Substitutions in a minibinder against a Streptomyces ParB/Sulfiredoxin domain-containing protein

Target sequence: MKEMNGIHNPLSLDIIDAKGYLTGQETWDDDHVASIADSMRRHGWQGPPLVVLPEWAISYSGTHRLLAAAATGLESVPAVRLEDLFEACGLDLEAIVAAEDLMVTMHRPEILAHLPEGIRAAYTLDDIV

Starting design, a 63-residue minibinder: MKEYLRVAKYILEHPKASASDKIVLERIIEIFENAEKQSEKVLMSARHQLRKFAKRLGVPINQ

In silico complex, binder last:
């Protein structure tokens, strides 16, 4: 198993079309998006994979990078499924949401609280708000 | 669904919609224009995000 961008990745990476995904945020820093887009045009995708919910067509992480990828035409970006990230941590996302009466699209803080702090930091899950 | 599509197209042309807003709104419009090909989960995601845009911009949706 090779490390990716300094992160040990025990998961299969998906390559996704960034334009096929929605954000959970309705506001963001457009100057930051433009800055990332400029860097992305020179270097391609940088940073950890997006954490996605493909069945919902949403990205759980990386709002600015998702938007920058769309703006630059870099549409093939690396991703991991949220469910697979949980499984890699020894957690069953479906069981958690059922037991706690949660919805992955509505209860993001409650869902993320189950993940180790190091994992949340590595996948930039705490910075999308 | 016709109301959601109307609102999305209206917001797309709103003077306060940023370039990034338009990227997401165009995706939402594509989802609604192809609604018969979308799962209910994807439609729910698009409606949810559109409601967030509408709330921020003060645009009512079919209530």
């Amino acid at each position: 198993m090779k490390e990716m961008n300094g992160i040990h990745n025990p998961l299969s990476l998906d390559i996704i079309d960034a334009k096929g995904y929605l954000t959970g945020q309705e506001t963001w820093d457009d100057d930051h998006v433009a800055s990332i887009a400029d860097s992305m045009r020179r270097h391609g995708w940088q940073g950890p994979p997006l954490v996605v919910l493909p069945e919902w067509a949403i990205s759980y992480s990386g709002t600015h990078r998702l938007l920058a990828a769309a703006a630059t035409g870099l549409e093939s970006v690396p991703a991991v499924r949220l469910e697979d990230l949980f499984e890699a941590c020894g957690l069953d996302l479906e069981a958690i949401v059922a037991a706690e009466d949660l919805m992955v699209t509505m209860h993001r803080p409650e869902i993320l609280a189950h993940l180790p702090e190091g994992i949340r930091a590595a996948y930039t899950l705490d910075d999308i708000v | 669904m016709k109301e959601y599509l109307r609102v999305a197209k209206y917001i797309l042309e709103h003077p306060k919609a940023s370039a990034s807003d338009k990227i997401v709104l165009e995706r939402i419009i594509e989802i609604f224009e192809n609604a018969e090909k979308q799962s209910e989960k994807v439609l729910m995601s698009a409606r949810h995000q559109l409601r967030k845009f509408a709330k921020r911009l003060g645009v009512p949706i079919n209530q």

All structures and binding outcomes here were computed rather than measured, so experiments could tell a different story.

Trial 1. The modeled complex suggested that S18D and V42Y together greatly loosened binding relative to the starting design. Binder S18, in a loop, had hydrogen-bonded to target D30, while V42, in helix 3, had rested against target A57. The variant could not be placed reliably, so there were no new contacts to read. An aspartate would bring negative charge up to D30, and a tyrosine might be too large for the space beside A57, but either could have been responsible. Neither substitution was kept.

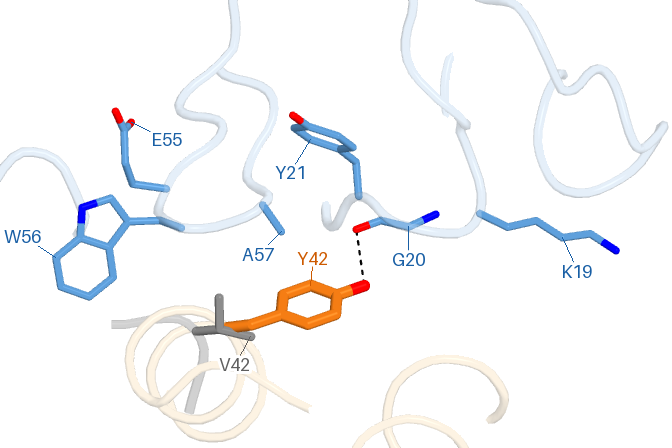
V42Y near target E55, W56 and A57, with the old side chain in gray, the new one in orange and the target's residues in blue. Here and below, any dashes link polar atoms that lie close in one sampled model; some don't hold up in repeat predictions, and the text doesn't count them.

Trial 2. S20A left the predicted affinity about where it was. In helix 2 of the binder, the serine had touched target W28 and L67 and hydrogen-bonded to target D30. Alanine, which lacks the hydroxyl, retained only the contact with W28. The serine's hydrogen bond therefore seemed to be worth little on balance, as often happens when water can serve as an alternative partner. With nothing gained, the starting design remained the best design so far.

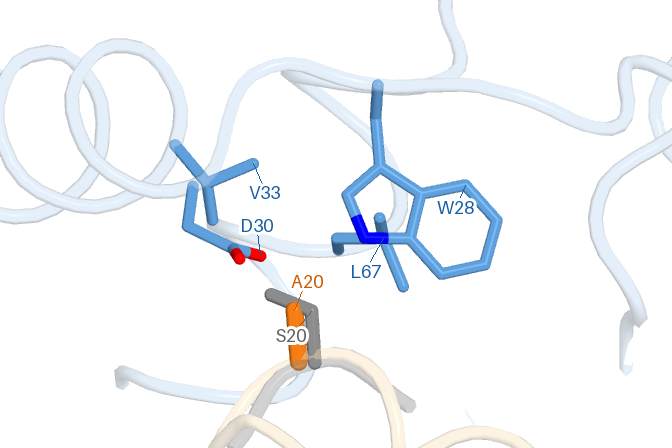
S20A with target W28, D30, V33 and L67.

Trial 3. Binding was predicted to be severely impaired in the variant carrying S20D and K52Y. Binder S20 had been hydrogen-bonded to target D30, and K52, in helix 3, had lain against target E26. No trustworthy pose emerged for the variant. Both substitutions made the binder more negative opposite an acidic target residue, one by adding a carboxylate and the other by removing a positive charge. Repulsion from D30 was a plausible cause, though it was not tested alone, and the pair was dropped.

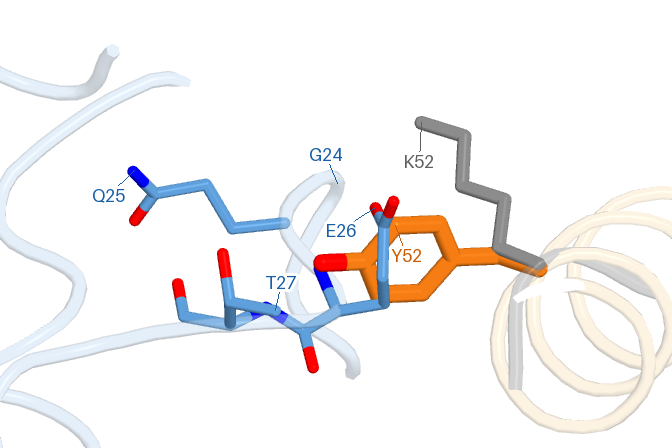
K52Y near target G24, Q25, E26 and T27, with the variant laid onto the earlier design's pose.

Trial 4. With V24I and R56K, the computed affinity held roughly steady. At binder position 24, in helix 2, valine had leaned on target W28, whereas the slightly larger isoleucine met target T23 and L67. Binder R56 had only grazed target E26, but lysine lay against it and hydrogen-bonded to its backbone. Binder Q49 also picked up packing and a backbone hydrogen bond at target G24, and binder F53 reached E26. These added contacts brought no clear benefit, and the starting design stayed in place.

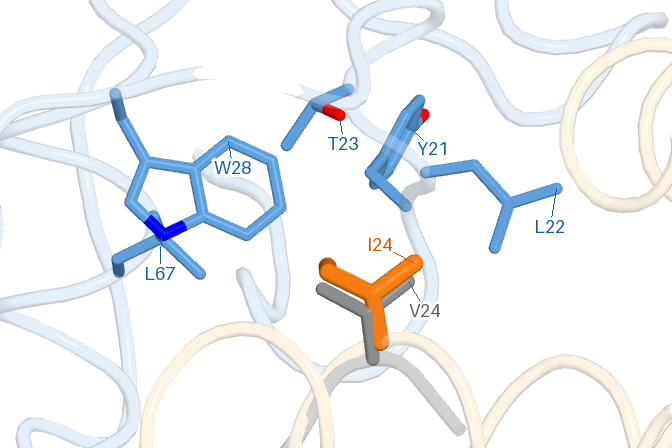
V24I among target Y21, L22, T23, W28 and L67.

Trial 5. Modeling indicated that R27V and K52Q tightened binding compared with the starting design. Binder R27, in helix 2, had stretched across target K19, G20 and L22 and hydrogen-bonded to the K19 backbone. Valine gave up that bond and the G20 contact but still packed against K19 and L22. Binder Q52 lay against target E26, as the lysine had. Along helix 3, binder S45 now touched target I58, H48 hydrogen-bonded to target E26, and Q49 met target L22.

A compact hydrophobic side chain suits a leucine and the aliphatic stem of a lysine, and removing the arginine may have eased repulsion from K19. The credit could not be divided between the substitutions, however. Both were carried forward in what became the best design so far.

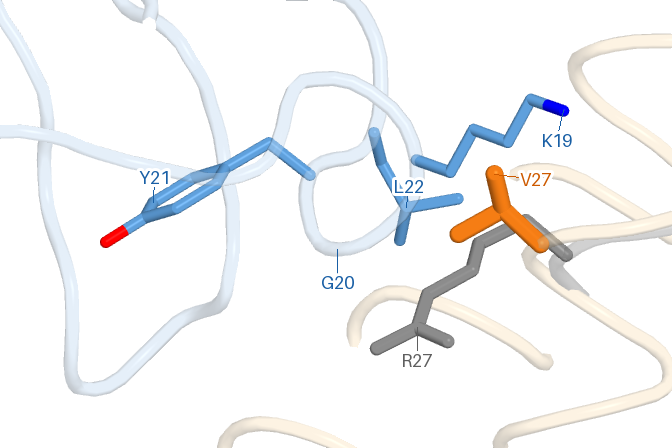
R27V beside target K19, G20, Y21 and L22.

Trial 6. K41L weakened the predicted affinity relative to the best design so far. Binder K41, near the start of helix 3, had packed against target E55 and W56 and formed a salt bridge with E55. Leucine preserved the packing but had no charge to offer the glutamate. Hydrophobic contact alone was apparently not enough at this site, and the lysine was retained.

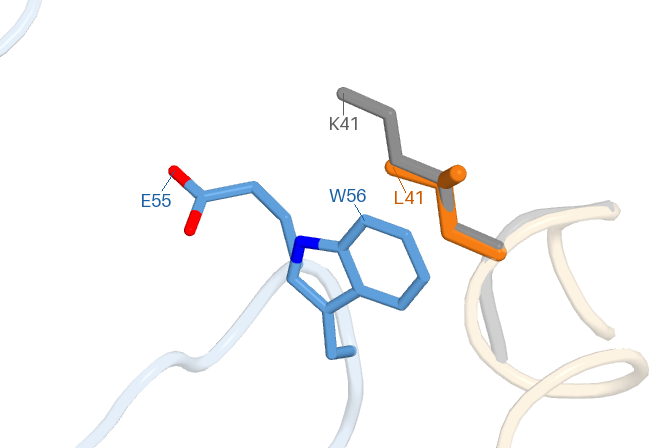
K41L with target E55 and W56.

Trial 7. Predicted binding was essentially unchanged in the K41R variant. Like lysine, the arginine lay against target E55 and W56, although it showed no salt bridge. Taken with the leucine result, this suggested that a long, positively charged side chain near E55 mattered more than a particular salt-bridge geometry. Arginine offered no advantage, so K41 stayed.

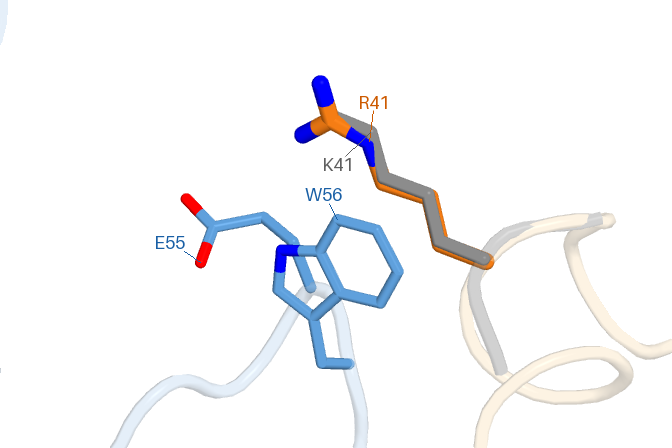
K41R with target E55 and W56.

Trial 8. For the Q49K variant, the modeled affinity improved. In the best design so far, this helix 3 glutamine had touched target L22 and hydrogen-bonded to target T23. Lysine kept a hydrogen bond to T23 and also bonded to the backbone of T23 and Q25, while binder H48 lost its hydrogen bond to target E26. Loops often leave backbone carbonyls exposed, and a lysine has the reach and the charged amino group to engage neighboring ones together. That probably explained the gain, perhaps helped by the negative charge of E26 nearby. Q49K joined R27V and K52Q in the best design so far.

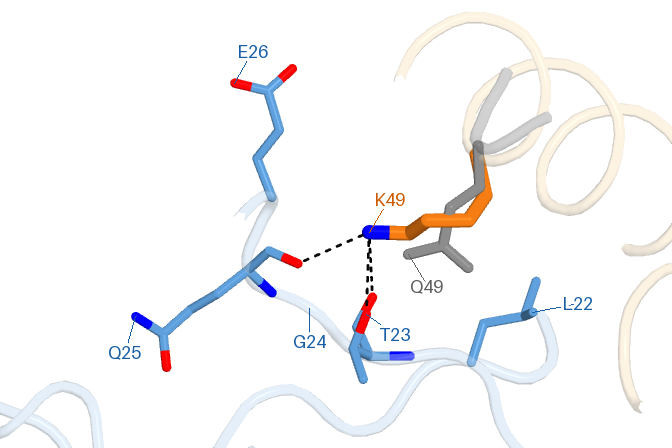
Q49K at the target loop formed by L22, T23, G24, Q25 and E26.

Trial 9. The model suggested that V24I, V27D and Q52R together loosened binding drastically. Binder V24, V27 and Q52 had respectively contacted target W28, the K19 and L22 pair, and E26, but the variant found no dependable position on the target. V24I had been tolerated in trial 4, and arginine would be a natural partner for E26. Suspicion thus fell mainly on V27D, which would put a carboxylate against target L22, though this remained an inference. None of the three was adopted.

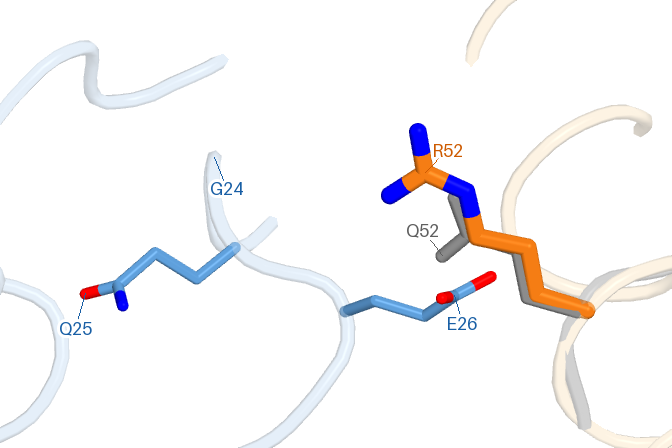
Q52R near target G24, Q25 and E26, with the variant laid onto the earlier design's pose.

Trial 10. The combination of S20N, I28V and Q38R raised the predicted affinity over the best design so far. Binder S20 had by now been touching target W28 and hydrogen-bonding to target D30. Asparagine did the same and also reached target V33 and L67. Binder position 28, in helix 2, only brushed target L22 with either side chain. In the loop before helix 3, binder Q38 had made no lasting target contact, and arginine just grazed target A57.

The clearest structural change was at position 20, where a neutral amide could fill more space while still donating a hydrogen bond to the aspartate. R38 might also have helped by adding positive charge toward an acidic surface, and no variant separated these effects. All three substitutions were carried forward.

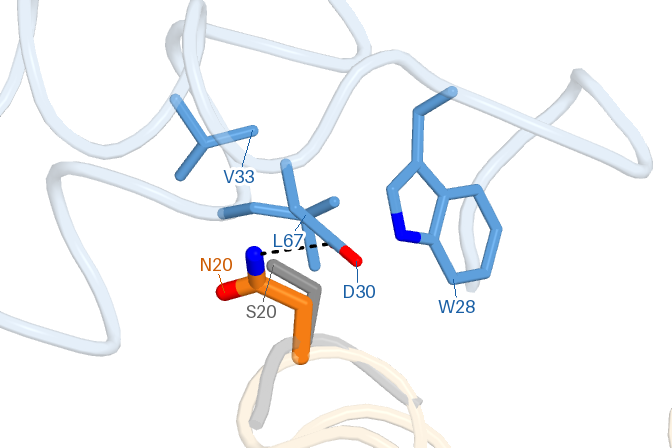
S20N with target W28, D30, V33 and L67.

Trial 11. In the variant with N20R, M44W and A46Q, computed binding was badly impaired, and the binder adopted a different pose. Binder R20 left the asparagine's site at target W28, V33, L67 and D30, instead touching target E83 and forming a salt bridge with target E87. In helix 3, M44 had packed against target W56, but tryptophan found no stable partner. Binder A46 had skimmed target L22, whereas glutamine hydrogen-bonded to the target W56 backbone. The larger side chains may not have fitted the original interface, and the new polar contacts evidently did not compensate for leaving it. The variant was discarded.

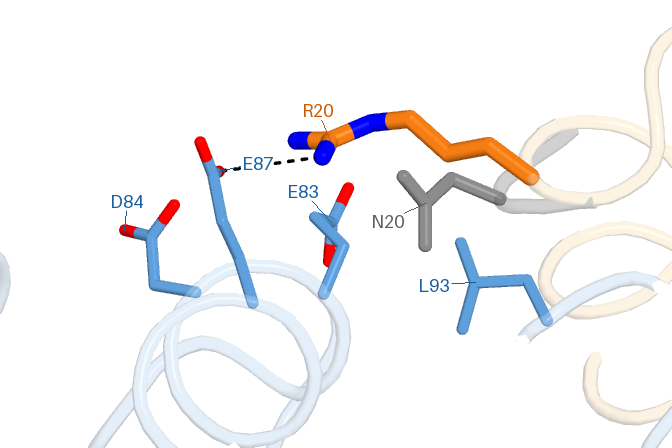
N20R near target E83, D84, E87 and L93, with the old binder laid onto the new pose.

Trial 12. With V27Q and K49Y, the expected affinity declined sharply. Binder Q27 kept the valine's packing against target K19 and L22 and added hydrogen bonds to the backbone of target K19 and Y21. Binder Y49 reproduced the lysine's hydrogen bonds to target T23 and Q25 and lay against target L22, T23 and E26. Binder F53, however, lost its contact with target W28. The local contacts did not explain so large a drop, although the missing aromatic packing and the loss of lysine's charge were both candidates. V27 and K49 were retained.

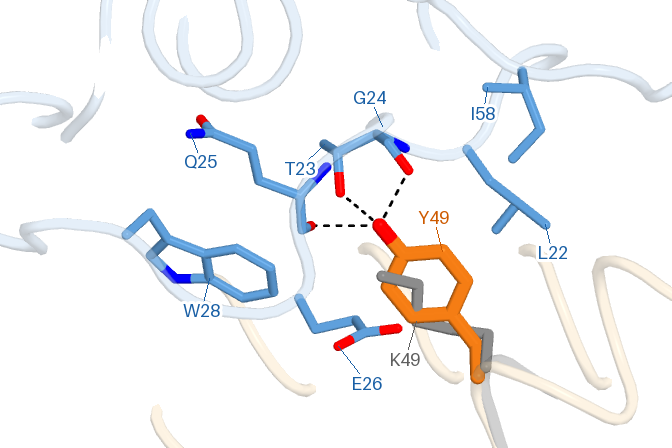
K49Y with target L22, T23, G24, Q25, E26, W28 and I58.

Trial 13. The modeled complex indicated that S45L alone made binding much looser than in the best design so far. Binder S45, in helix 3, had hydrogen-bonded to the backbone of target W56 and touched target I58. Leucine lost that bond and pressed against target W56, I58 and T105. Elsewhere, binder H48 regained its hydrogen bond to target E26, and binder K49 formed a salt bridge with the same glutamate. The loss despite these additions suggested that the site needed a small hydrogen-bonding side chain. Leucine may have crowded the interface while leaving a backbone polar group without a partner, and the serine stayed.

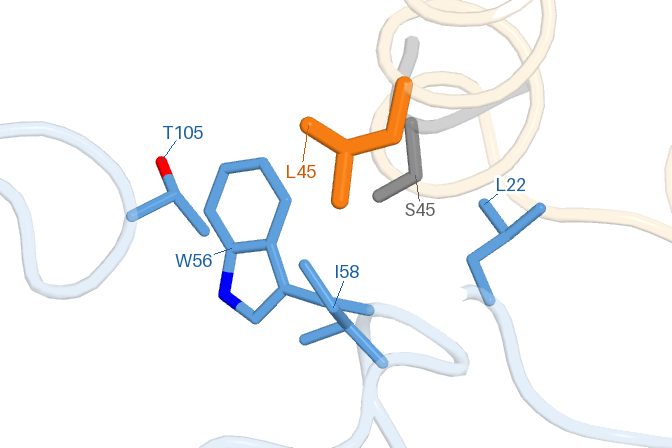
S45L among target L22, W56, I58 and T105.

Trial 14. V27E and K41V together greatly weakened the predicted affinity, and the binder settled in another pose. Binder position 27 lost the valine's contacts with target K19 and L22, and the glutamate found no consistent replacement. Binder V41 left the lysine's site at target E55 and W56, touching target L93 and making a backbone hydrogen bond with target E94. Removing the charge at position 41 had already been costly in trial 6, and an acid at 27 may have compounded the damage. Neither substitution was kept.

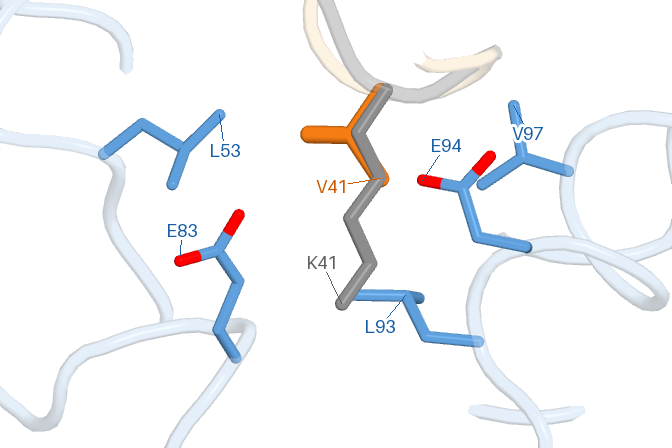
K41V near target L53, E83, L93, E94 and V97, with the old binder laid onto the new pose.

Trial 15. Binding was predicted to be heavily impaired in the variant combining I23F, V27D and K41P, and the pose shifted. Binder I23, in helix 2, had rested on target A71, but phenylalanine merely brushed target E55. Binder D27 and P41 held no steady contacts, so the packing on target K19 and L22 and the lysine's grip on target E55 and W56 were gone. Proline removed the positive charge and could also have disturbed helix 3. With changes on both contacting helices, no single cause could be assigned, and the best design so far stood.

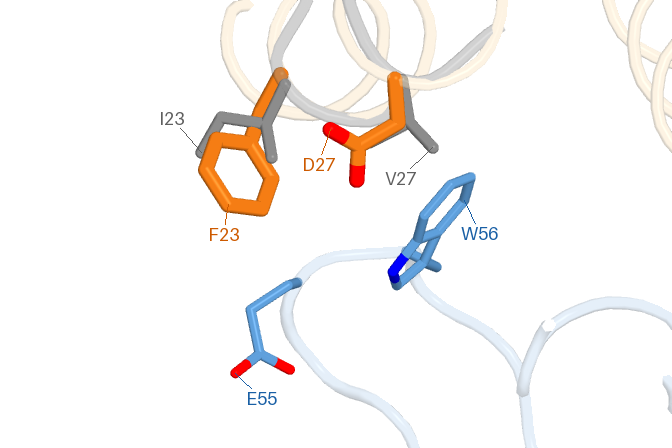
V27D and I23F with target E55 and W56, with the old binder laid onto the new pose.

Trial 16. For the K49N variant, the computed affinity declined. Asparagine still touched target L22 and hydrogen-bonded to target T23, but it lost the lysine's bonds to the backbone of T23 and Q25. Binder H48 recovered its hydrogen bond to target E26. This closely resembled the arrangement with glutamine before trial 8, supporting the idea that lysine's length and charge suited this loop better than a neutral amide did. K49 was retained.

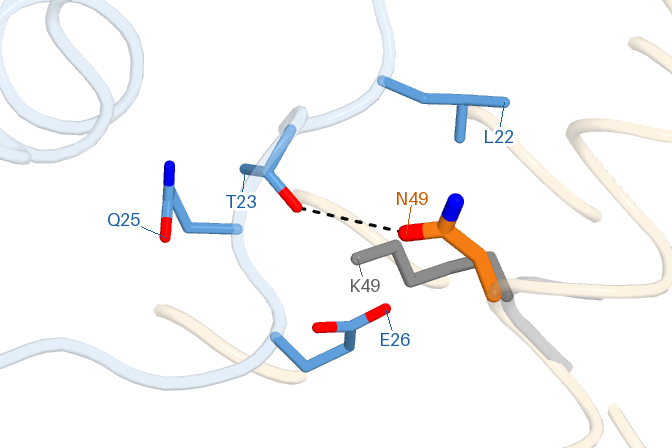
K49N with target L22, T23, Q25 and E26.

Trial 17. Modeling suggested that S39H and A46M loosened binding substantially. Binder S39, in the loop before helix 3, had only skimmed target E55, and binder A46 had only skimmed target L22. The variant yielded no reliable pose, and those faint original contacts did not account for the loss. Small residues may have been needed simply to let the surfaces approach or to preserve the binder's own packing. Both substitutions were dropped.

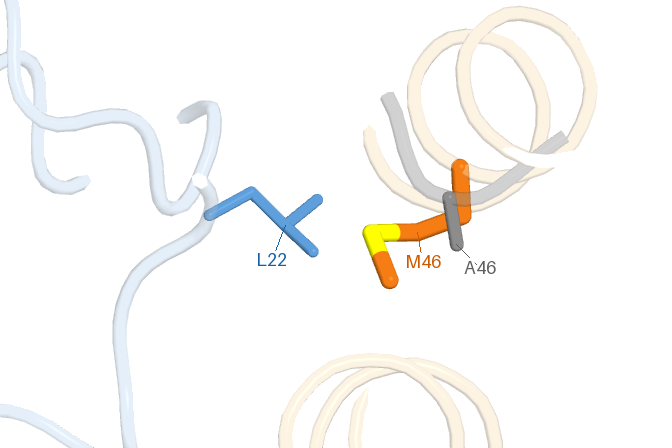
A46M near target L22, with the variant laid onto the earlier design's pose.

Trial 18. D21A with S45G lowered the predicted affinity by a wide margin. Binder position 21, in helix 2, made only glancing contact with target W28 before and after. Glycine at binder position 45 lost the serine's hydrogen bond to the target W56 backbone and its packing on target I58, leaving a faint contact with target L22. Glycine also tends to destabilize helices. Together with trial 13, this pointed to the serine hydroxyl as important, although D21A could have contributed. Neither was carried forward.

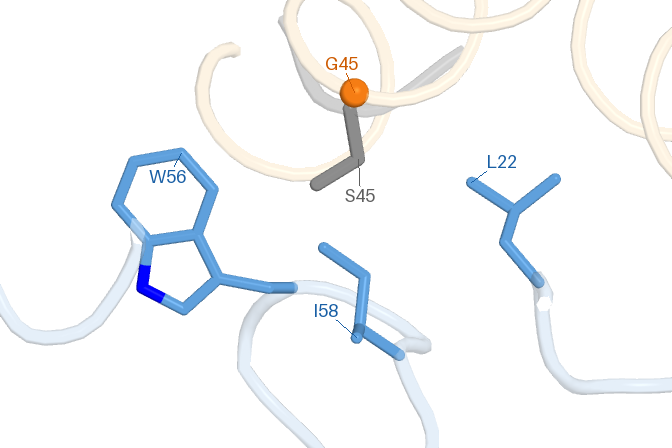
S45G with target L22, W56 and I58.

Trial 19. Modeled binding was about the same in the M44I variant as in the best design so far. Methionine and isoleucine at this helix 3 position both packed against target W56. The tryptophan's broad ring apparently accepted either medium-sized hydrophobic side chain, and with no clear gain, M44 stayed.

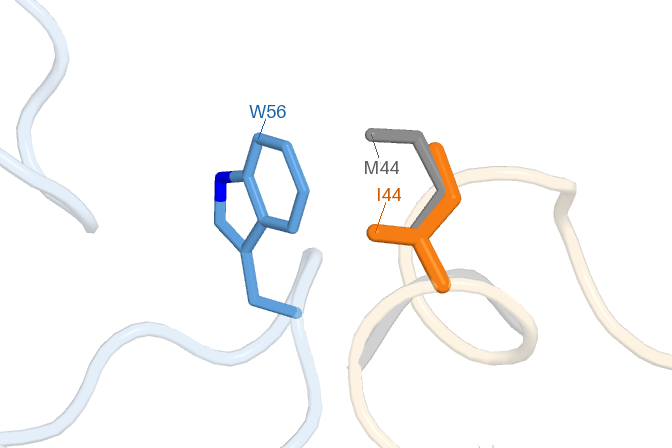
M44I against target W56.

The best design overall was the one from trial 10, carrying S20N, R27V, I28V, Q38R, Q49K and K52Q. Its interface was modeled with confidence, and its predicted binding was far better than that of the starting design.

Final design: MKEYLRVAKYILEHPKASANDKIVLEVVIEIFENAEKRSEKVLMSARHKLRQFAKRLGVPINQ

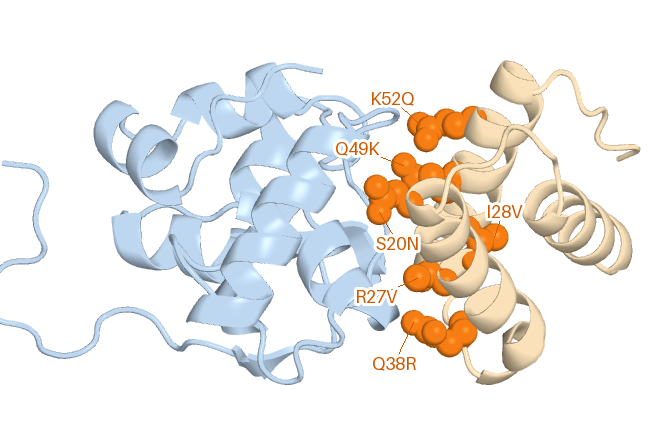
The whole final complex, with the target in pale blue, the binder in pale orange and the side chains that differ from the start as orange spheres.

On helix 3, the predictions favored precise polar contacts. The best-supported choices were lysine at binder position 49 for the backbone of the target's T23 to Q25 loop, serine at 45 for the target W56 backbone, and lysine or arginine at 41 beside target E55. Around these, binder V42 and a methionine or isoleucine at 44 covered target W56, F53 met target W28, and Q52 lay against target E26.

On helix 2, the favored design used mostly compact hydrophobic side chains, with binder I23 on target A71, V24 on target W28, V27 on target K19 and L22, and I31 on L22. Binder N20 supplied a neutral hydrogen-bond donor for target D30. Both V27 and N20 arrived with other substitutions, so their individual value was less certain.

The predictions argued against removing the positive charge at binder position 41 or 49 and against replacing S45 with a bulky hydrophobic residue. More tentatively, since these were seen only in combinations, they disfavored acids at 18, 20 or 27, glycine at 45, and much larger side chains at 42 or 46. Extra contacts alone did not reliably improve predicted binding, which seemed to depend more on side chains whose size, charge and hydrogen bonding matched their sites.